Designing a nanobody against the iron-binding protein IscA

This site poses a mixed chemical problem. It has an exposed strand edge with backbone groups to pair, a hydrophobic patch that resists burying anything polar, and a scattering of arginines and acids that need water or a counter-charge. The target was the Fe-S cluster assembly protein IscA from Nocardioides, possibly just one domain of it. All structures and outcomes here are predictions, with no affinity measurements behind them.

Target sequence: MLTLTENARDILRKVPHQPELGPGAGLRISRSQAGDGVFLTSLTHAPRRGDEVLDDDGARVFLGPLAAERYDGGRLDARTDPQGRIEFVVRRAS

Starting nanobody: QVKLEESGGGLVQAGGSLRLSCAASERLGDTSRMAWFRQAPGAEREFVAVISWGGGSTYYADSVKGRFTISRDNAKVTVYLQMNNLKREDTAVYFCAVFDYTPTEGEEVFRTYWGQGTQVTVSS

Numbering runs sequentially along each chain rather than following an antibody scheme. Every swap was in the nanobody, and each variant was built on, and compared with, the best design so far. In the starting model, CDR3 ran alongside the target's strand from E87 to R91, while CDR1 and CDR2 met the target's loop from S32 to V38.

1. G106D, in CDR3, left predicted binding about the same. The glycine had only grazed the target's V90, R91 and R92, whereas the aspartate formed a salt bridge with R91 and a main-chain hydrogen bond with R92. The binder's E108 stopped packing on R92, however, and an exposed ion pair may earn little in competition with water. The swap was not kept.

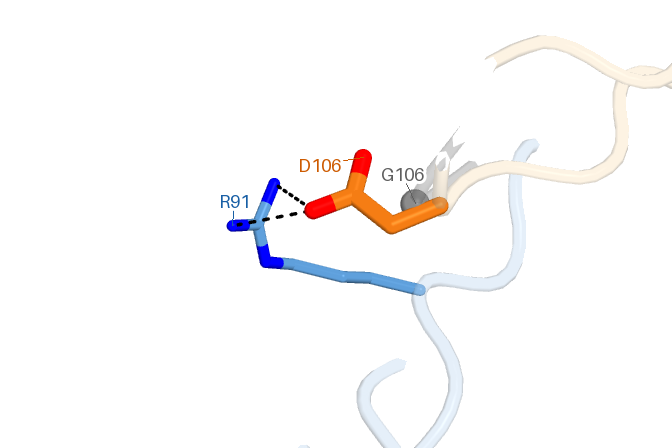
G106D beside the target's R91, with the old side chain in gray, the new one in orange and target residues in blue. Only one of the repeated predictions is pictured each time, with dashes for its possible hydrogen bonds; the text goes by what most predictions agree on, which may be fewer bonds.

2. R111S, further along CDR3, was expected to reduce affinity. The arginine had lain against the target's E87 and formed a salt bridge with it, and with serine the model could not place the nanobody reliably. Serine has neither the reach nor the charge for that job, which probably explains the loss. R111 stayed.

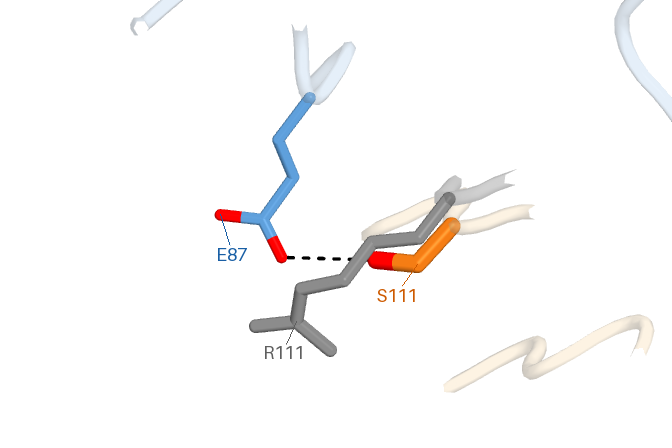
R111S and the target's E87.

3. With G106Y and V109F together, the variant scored level with the best design so far. Y106 hydrogen-bonded to the target's R92 through its backbone, which needs no aromatic ring. V109 had rested on the target's E87 and V89, while F109 kept only V89. There seemed to be room for the added bulk but no net use for it, and neither swap was retained.

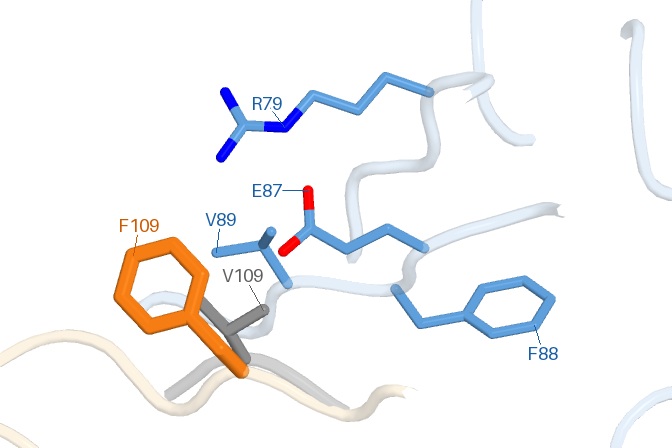
V109F among the target's R79, E87, F88 and V89.

4. The CDR3 pair E108D and V109T made predicted binding stronger. Like the glutamate, D108 formed salt bridges with the target's R70 and R92, hydrogen-bonded to Y71 and paired with the backbone of V90, though it no longer packed on R92. T109 covered E87 and V89 as valine had. Elsewhere, the binder's T104 and E105 gained backbone hydrogen bonds to the target's R92 and its Q1 bonded to R85, while its R33 lost a bond to S32 and its F110 lost contact with V90.

The shorter acid may have seated the loop better, and threonine, branched like valine but more polar, may suit a spot beside E87. Neither swap was tested alone, so the credit belongs to the pair. This became the best design so far.

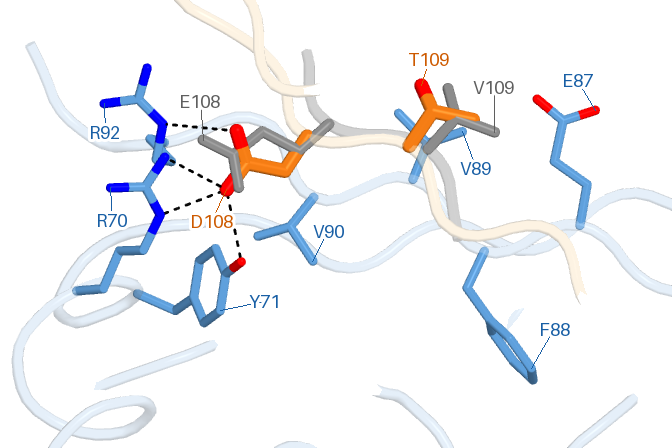
E108D and V109T with the target's R70, Y71, E87, F88, V89, V90 and R92.

5. S57K, in CDR2, made the nanobody neither more nor less likely to bind, by the model. Serine had just brushed the target's A34, and lysine did the same without finding a partner for its charge. The binder's E105 lost its bond to the target's R92, at no evident cost. Serine was kept.

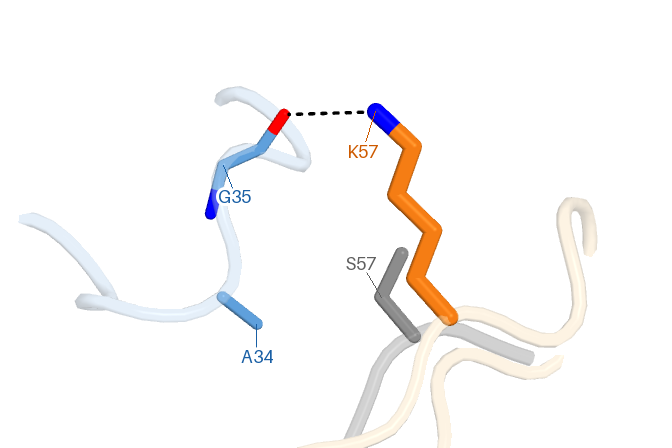
S57K near the target's A34 and G35.

6. Combining Y59F in CDR2 with F110K in CDR3 was predicted to destabilize the complex severely. No dependable pose came out. Y59 had packed on and hydrogen-bonded to the target's Q33, and F110 had sat among the target's F39, L40, T41, Y71 and F88. Putting a charged lysine into that largely hydrophobic pocket was the likelier problem, although this variant alone could not separate the swaps. Both were discarded.

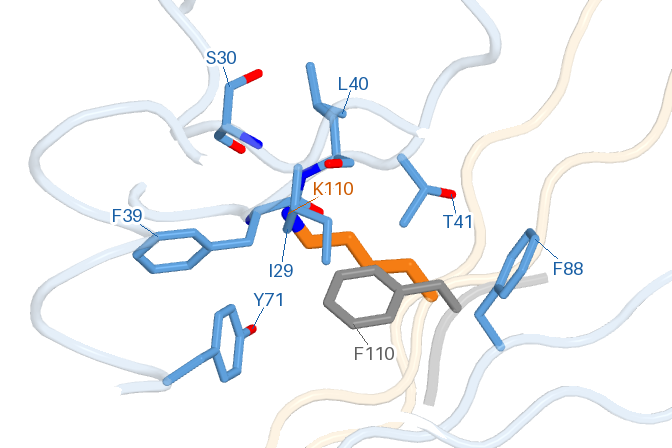
F110K, laid onto the earlier design's pose, with the target's I29, F39, L40, T41, Y71 and F88.

7. For S57A, the expected affinity was essentially unchanged. Alanine touched the target's A34 as lightly as serine had, and the bond from the binder's E105 to the target's R92 again disappeared. The serine hydroxyl apparently contributed little at this stage, but removing it gained nothing, so S57 remained.

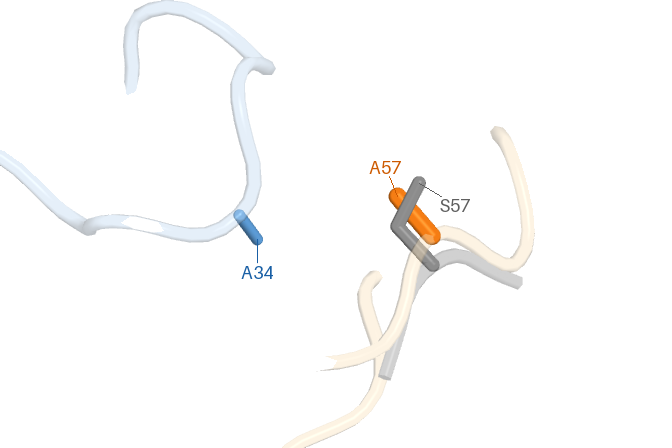
S57A next to the target's A34.

8. F99H and D108E, both in CDR3, scored on a par with the best design so far. F99 had only skimmed the target's T41, whereas histidine packed on L40 and hydrogen-bonded to the backbone of F39. The restored glutamate kept the salt bridges to the target's R70 and R92 and packed on R92 again. The binder's R33 regained its bond to S32, and its T104 lost the one to R92. Either acid seemed workable at 108, though the swaps could have offset each other. Neither was carried forward.

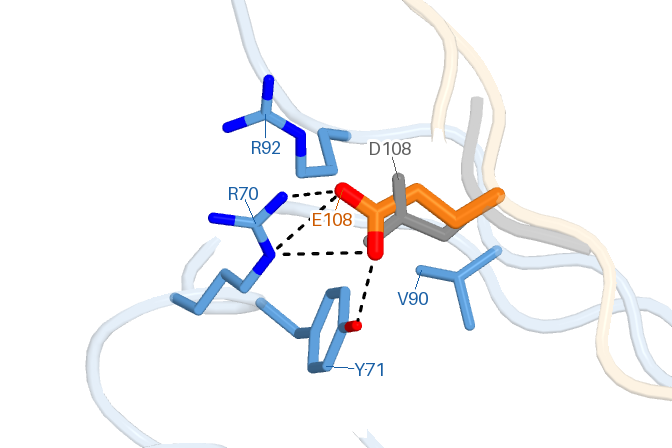
D108E with the target's R70, Y71, V90 and R92.

9. Y113F, at the end of CDR3, had no real effect on predicted binding. Both rings packed on the target's R85, suggesting that the contact relied on the flat aromatic face and not on the hydroxyl. The tyrosine stayed.

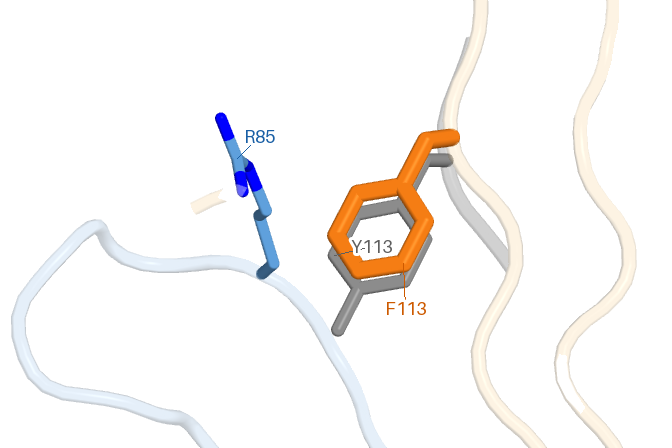
Y113F against the target's R85.

10. Pairing G106Y with Y113F was predicted neither to stabilize nor to destabilize the complex. Y106 made the same main-chain bond to the target's R92 that glycine now made. F113 drew back to a glancing contact with the target's R85, and the binder's Q1 lost its bond there, hinting that R85 was a peripheral contact. The pair was set aside.

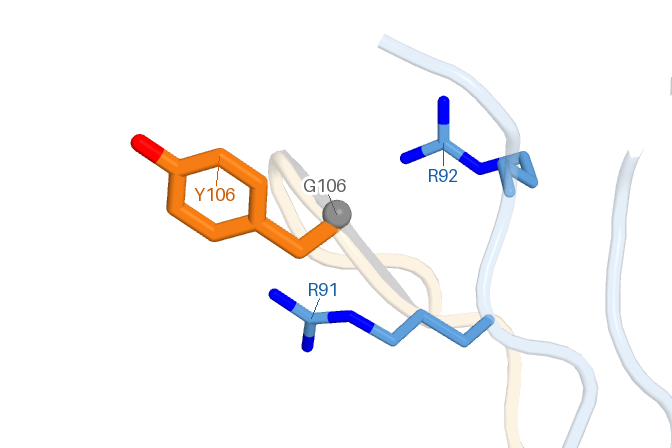
G106Y beside the target's R91 and R92.

11. F110P left the nanobody far less likely to bind, by the model. The phenylalanine had both filled its pocket and hydrogen-bonded, backbone to backbone, with the target's F88. Proline is too small to replace the ring and has no amide hydrogen for strand pairing, so it plausibly undid both roles. The model found no convincing pose, and F110 was retained.

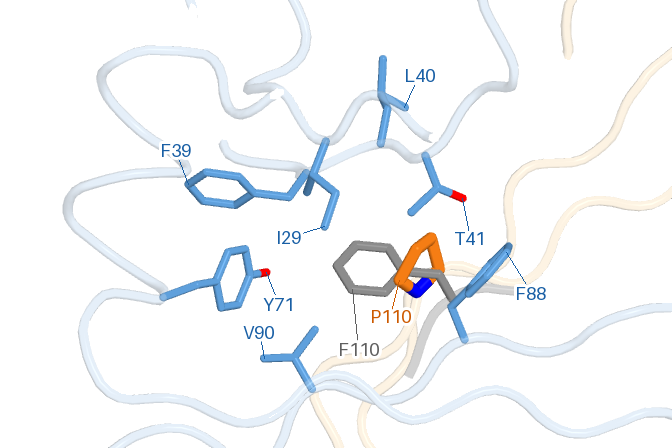
F110P, overlaid on the earlier design's pose, with the target's I29, F39, L40, T41, Y71, F88 and V90.

12. Y59F on its own scored about the same as the best design so far. The ring still packed on the target's Q33 without the hydrogen bond, and the binder's R33 picked up a bond to the target's S32. The hydroxyl therefore looked dispensable, which pointed to F110K as the cause of the loss in variant 6. Y59 was left in place.

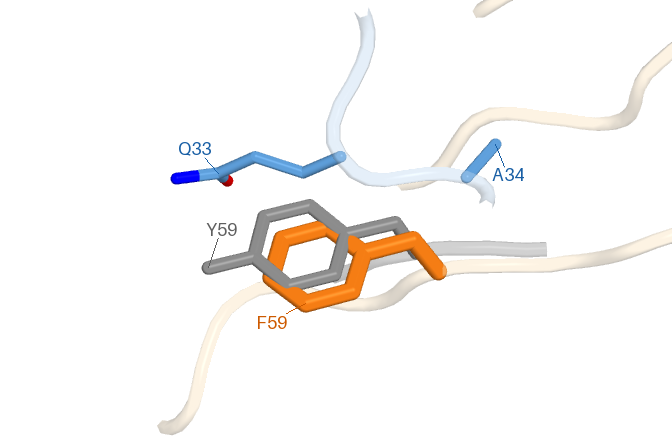
Y59F with the target's Q33 and A34.

13. R33E, a charge reversal in CDR1, was expected to enhance affinity greatly. The arginine had lain on the target's V38 and L40 with no salt bridge. Glutamate hydrogen-bonded to the target's S32 and packed on D36 and V38, and the binder's S57 gained a bond to the backbone of A34. In CDR3, E105 lost its bond to the target's R92 and E107 its salt bridge with R91.

Perhaps the shorter side chain let the target's loop settle closer to CDR1 and CDR2. Yet E33 also sat near the like charge of the target's D36, so the contacts do not fully explain a gain this large. This variant became the best design so far.

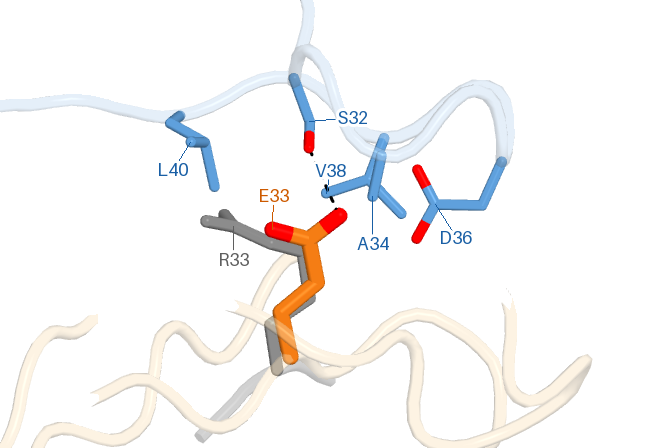
R33E with the target's S32, A34, D36, V38 and L40.

14. Predicted binding was weaker with S57W and G106Q. Tryptophan packed on the target's A34 but gave up serine's hydrogen bond to its backbone, and the binder's S52 lost a bond to the target's D36. Q106 added a hydrogen bond to the target's R91, and the binder's E105 regained its bond to R92. A bulky ring may have disturbed the fit of CDR2, but the blame cannot be assigned to one swap. Both were dropped.

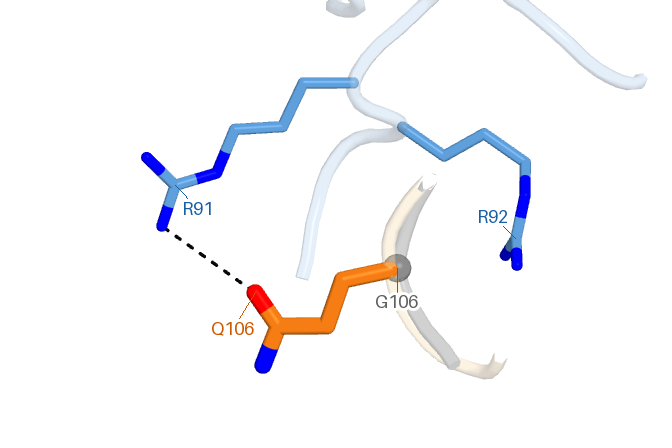
G106Q near the target's R91 and R92.

15. G106E with F110V scored far below the best design so far. E106 formed a salt bridge with the target's R91, while the bond between the binder's S52 and the target's D36 was lost. V110 preserved the backbone pairing with the target's F88 but packed only on L40 and T41, leaving F39, Y71 and F88 uncovered. An underfilled pocket was a likely cause, though the glutamate may have contributed. Neither swap was kept.

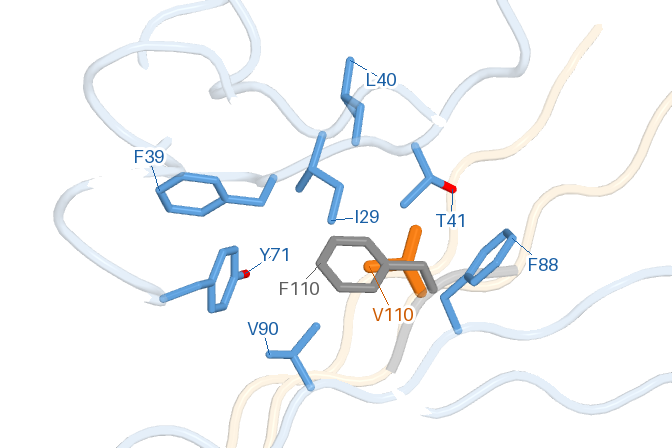
F110V among the target's I29, F39, L40, T41, Y71, F88 and V90.

16. Y59E and F110Y together were expected to reduce affinity sharply. The model gave no trustworthy pose from which to read new contacts. One swap removed the ring that had rested on the target's Q33, and the other added a hydroxyl to the ring in the hydrophobic pocket. Either could have done harm, and the pair was rejected.

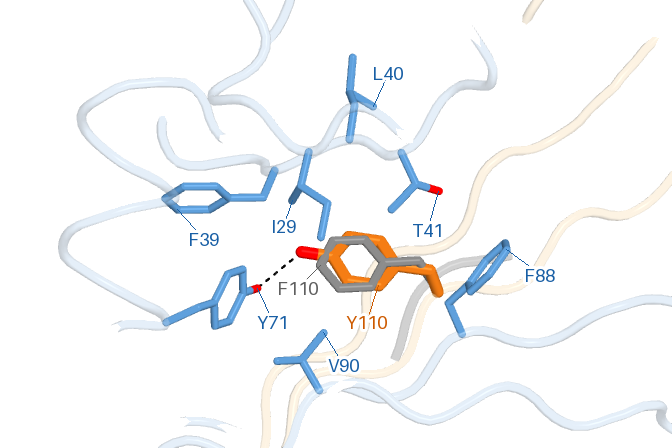
F110Y with the target's I29, F39, L40, T41, Y71, F88 and V90.

17. D108H made the nanobody less likely to bind, by the model. Histidine hydrogen-bonded to the target's R70 and Y71, packed on Y71 and R92 and kept the backbone pairing with V90, but the salt bridges to R70 and R92 were gone. The binder's Y101 switched its hydrogen bond from R70 to Y71, and its T104 let go of R92. A position flanked by arginines evidently preferred a negative charge, and D108 stayed.

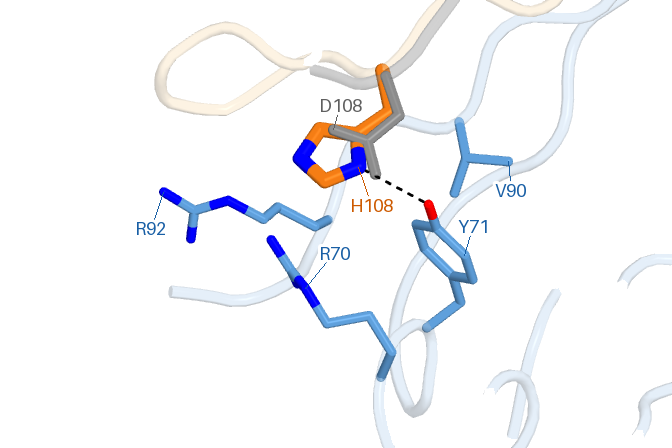
D108H with the target's R70, Y71, V90 and R92.

18. F110Y alone was predicted to destabilize the complex substantially. Tyrosine still packed on the target's F39, L40, T41 and Y71 and paired with the backbone of F88. It traded packing on F88 for V90 and even hydrogen-bonded to Y71, while the binder's S57 lost its bond to A34. The contacts hardly account for so large a drop, but burying a hydroxyl in a snug pocket may have cost more than the new bond repaid. This swap could by itself explain much of the loss in variant 16, and it was not adopted.

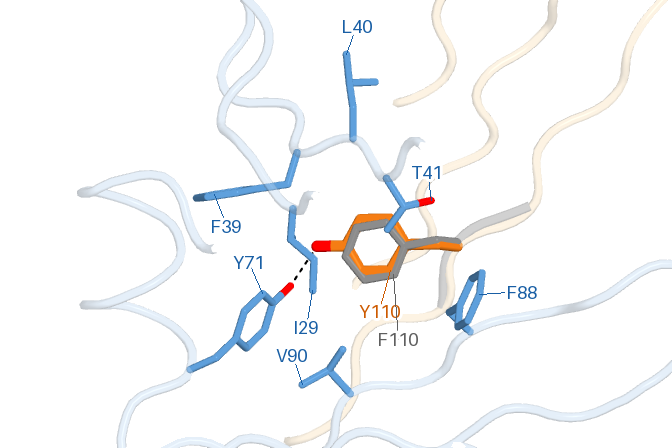
F110Y surrounded by the target's I29, F39, L40, T41, Y71, F88 and V90.

19. With F99W and G106E, predicted binding was much weaker. W99 packed on the target's L40 as phenylalanine had and added a hydrogen bond to the backbone of T41, while E106 again formed a salt bridge with R91. The binder's S57 and E105 also gained contacts, but its S52 lost the bond to the target's D36. These changes do not readily explain the result. The larger ring may have crowded the interface, but G106E was never tested alone and remains a suspect too. Neither was kept.

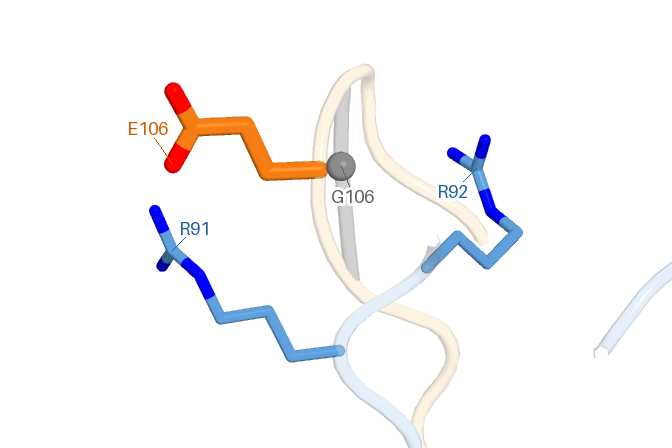
G106E beside the target's R91 and R92.

The best design overall was variant 13, carrying R33E, E108D and V109T. It was predicted to bind far more strongly than the starting nanobody, and its interface was modelled with confidence.

Final sequence: QVKLEESGGGLVQAGGSLRLSCAASERLGDTSEMAWFRQAPGAEREFVAVISWGGGSTYYADSVKGRFTISRDNAKVTVYLQMNNLKREDTAVYFCAVFDYTPTEGEDTFRTYWGQGTQVTVSS

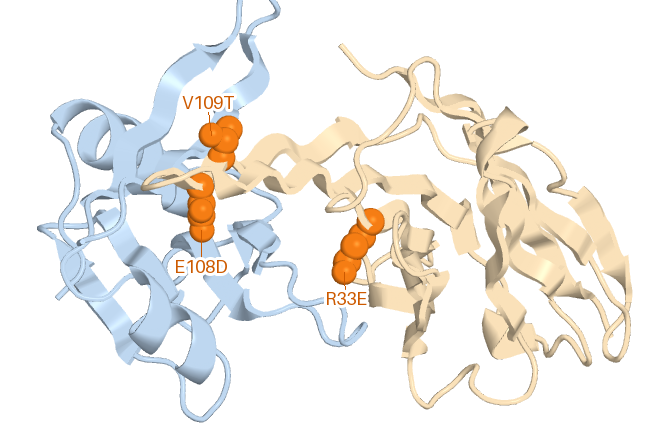
The whole final complex, with the target in pale blue, the nanobody in pale orange and the side chains that differ from the start as orange spheres.

For this target, the predictions favored a CDR3 that paired with the backbone of the target's F88 and V90 and was anchored by the binder's positions 108, 110 and 111. Position 110 needed phenylalanine in the pocket lined by F39, L40, T41, Y71 and F88, since every variant with a smaller, charged or hydroxyl-bearing residue there scored far lower. Position 108 needed an acid between the target's R70 and R92, with aspartate beside T109 the combination carried forward. Position 111 favored arginine facing the target's E87. In CDR1, glutamate at 33, bonded to the target's S32, was strongly preferred to arginine.

At the edges, the model accepted either phenylalanine or tyrosine at the binder's 59 and 113, and no swap at 57 or 106 improved on serine and glycine. The predictions argued against disturbing F110, removing the charge at 108 or 111, or chasing extra bonds to the target's R91. They also suggested caution with tryptophan at 57 or 99, though each was tried only alongside another swap.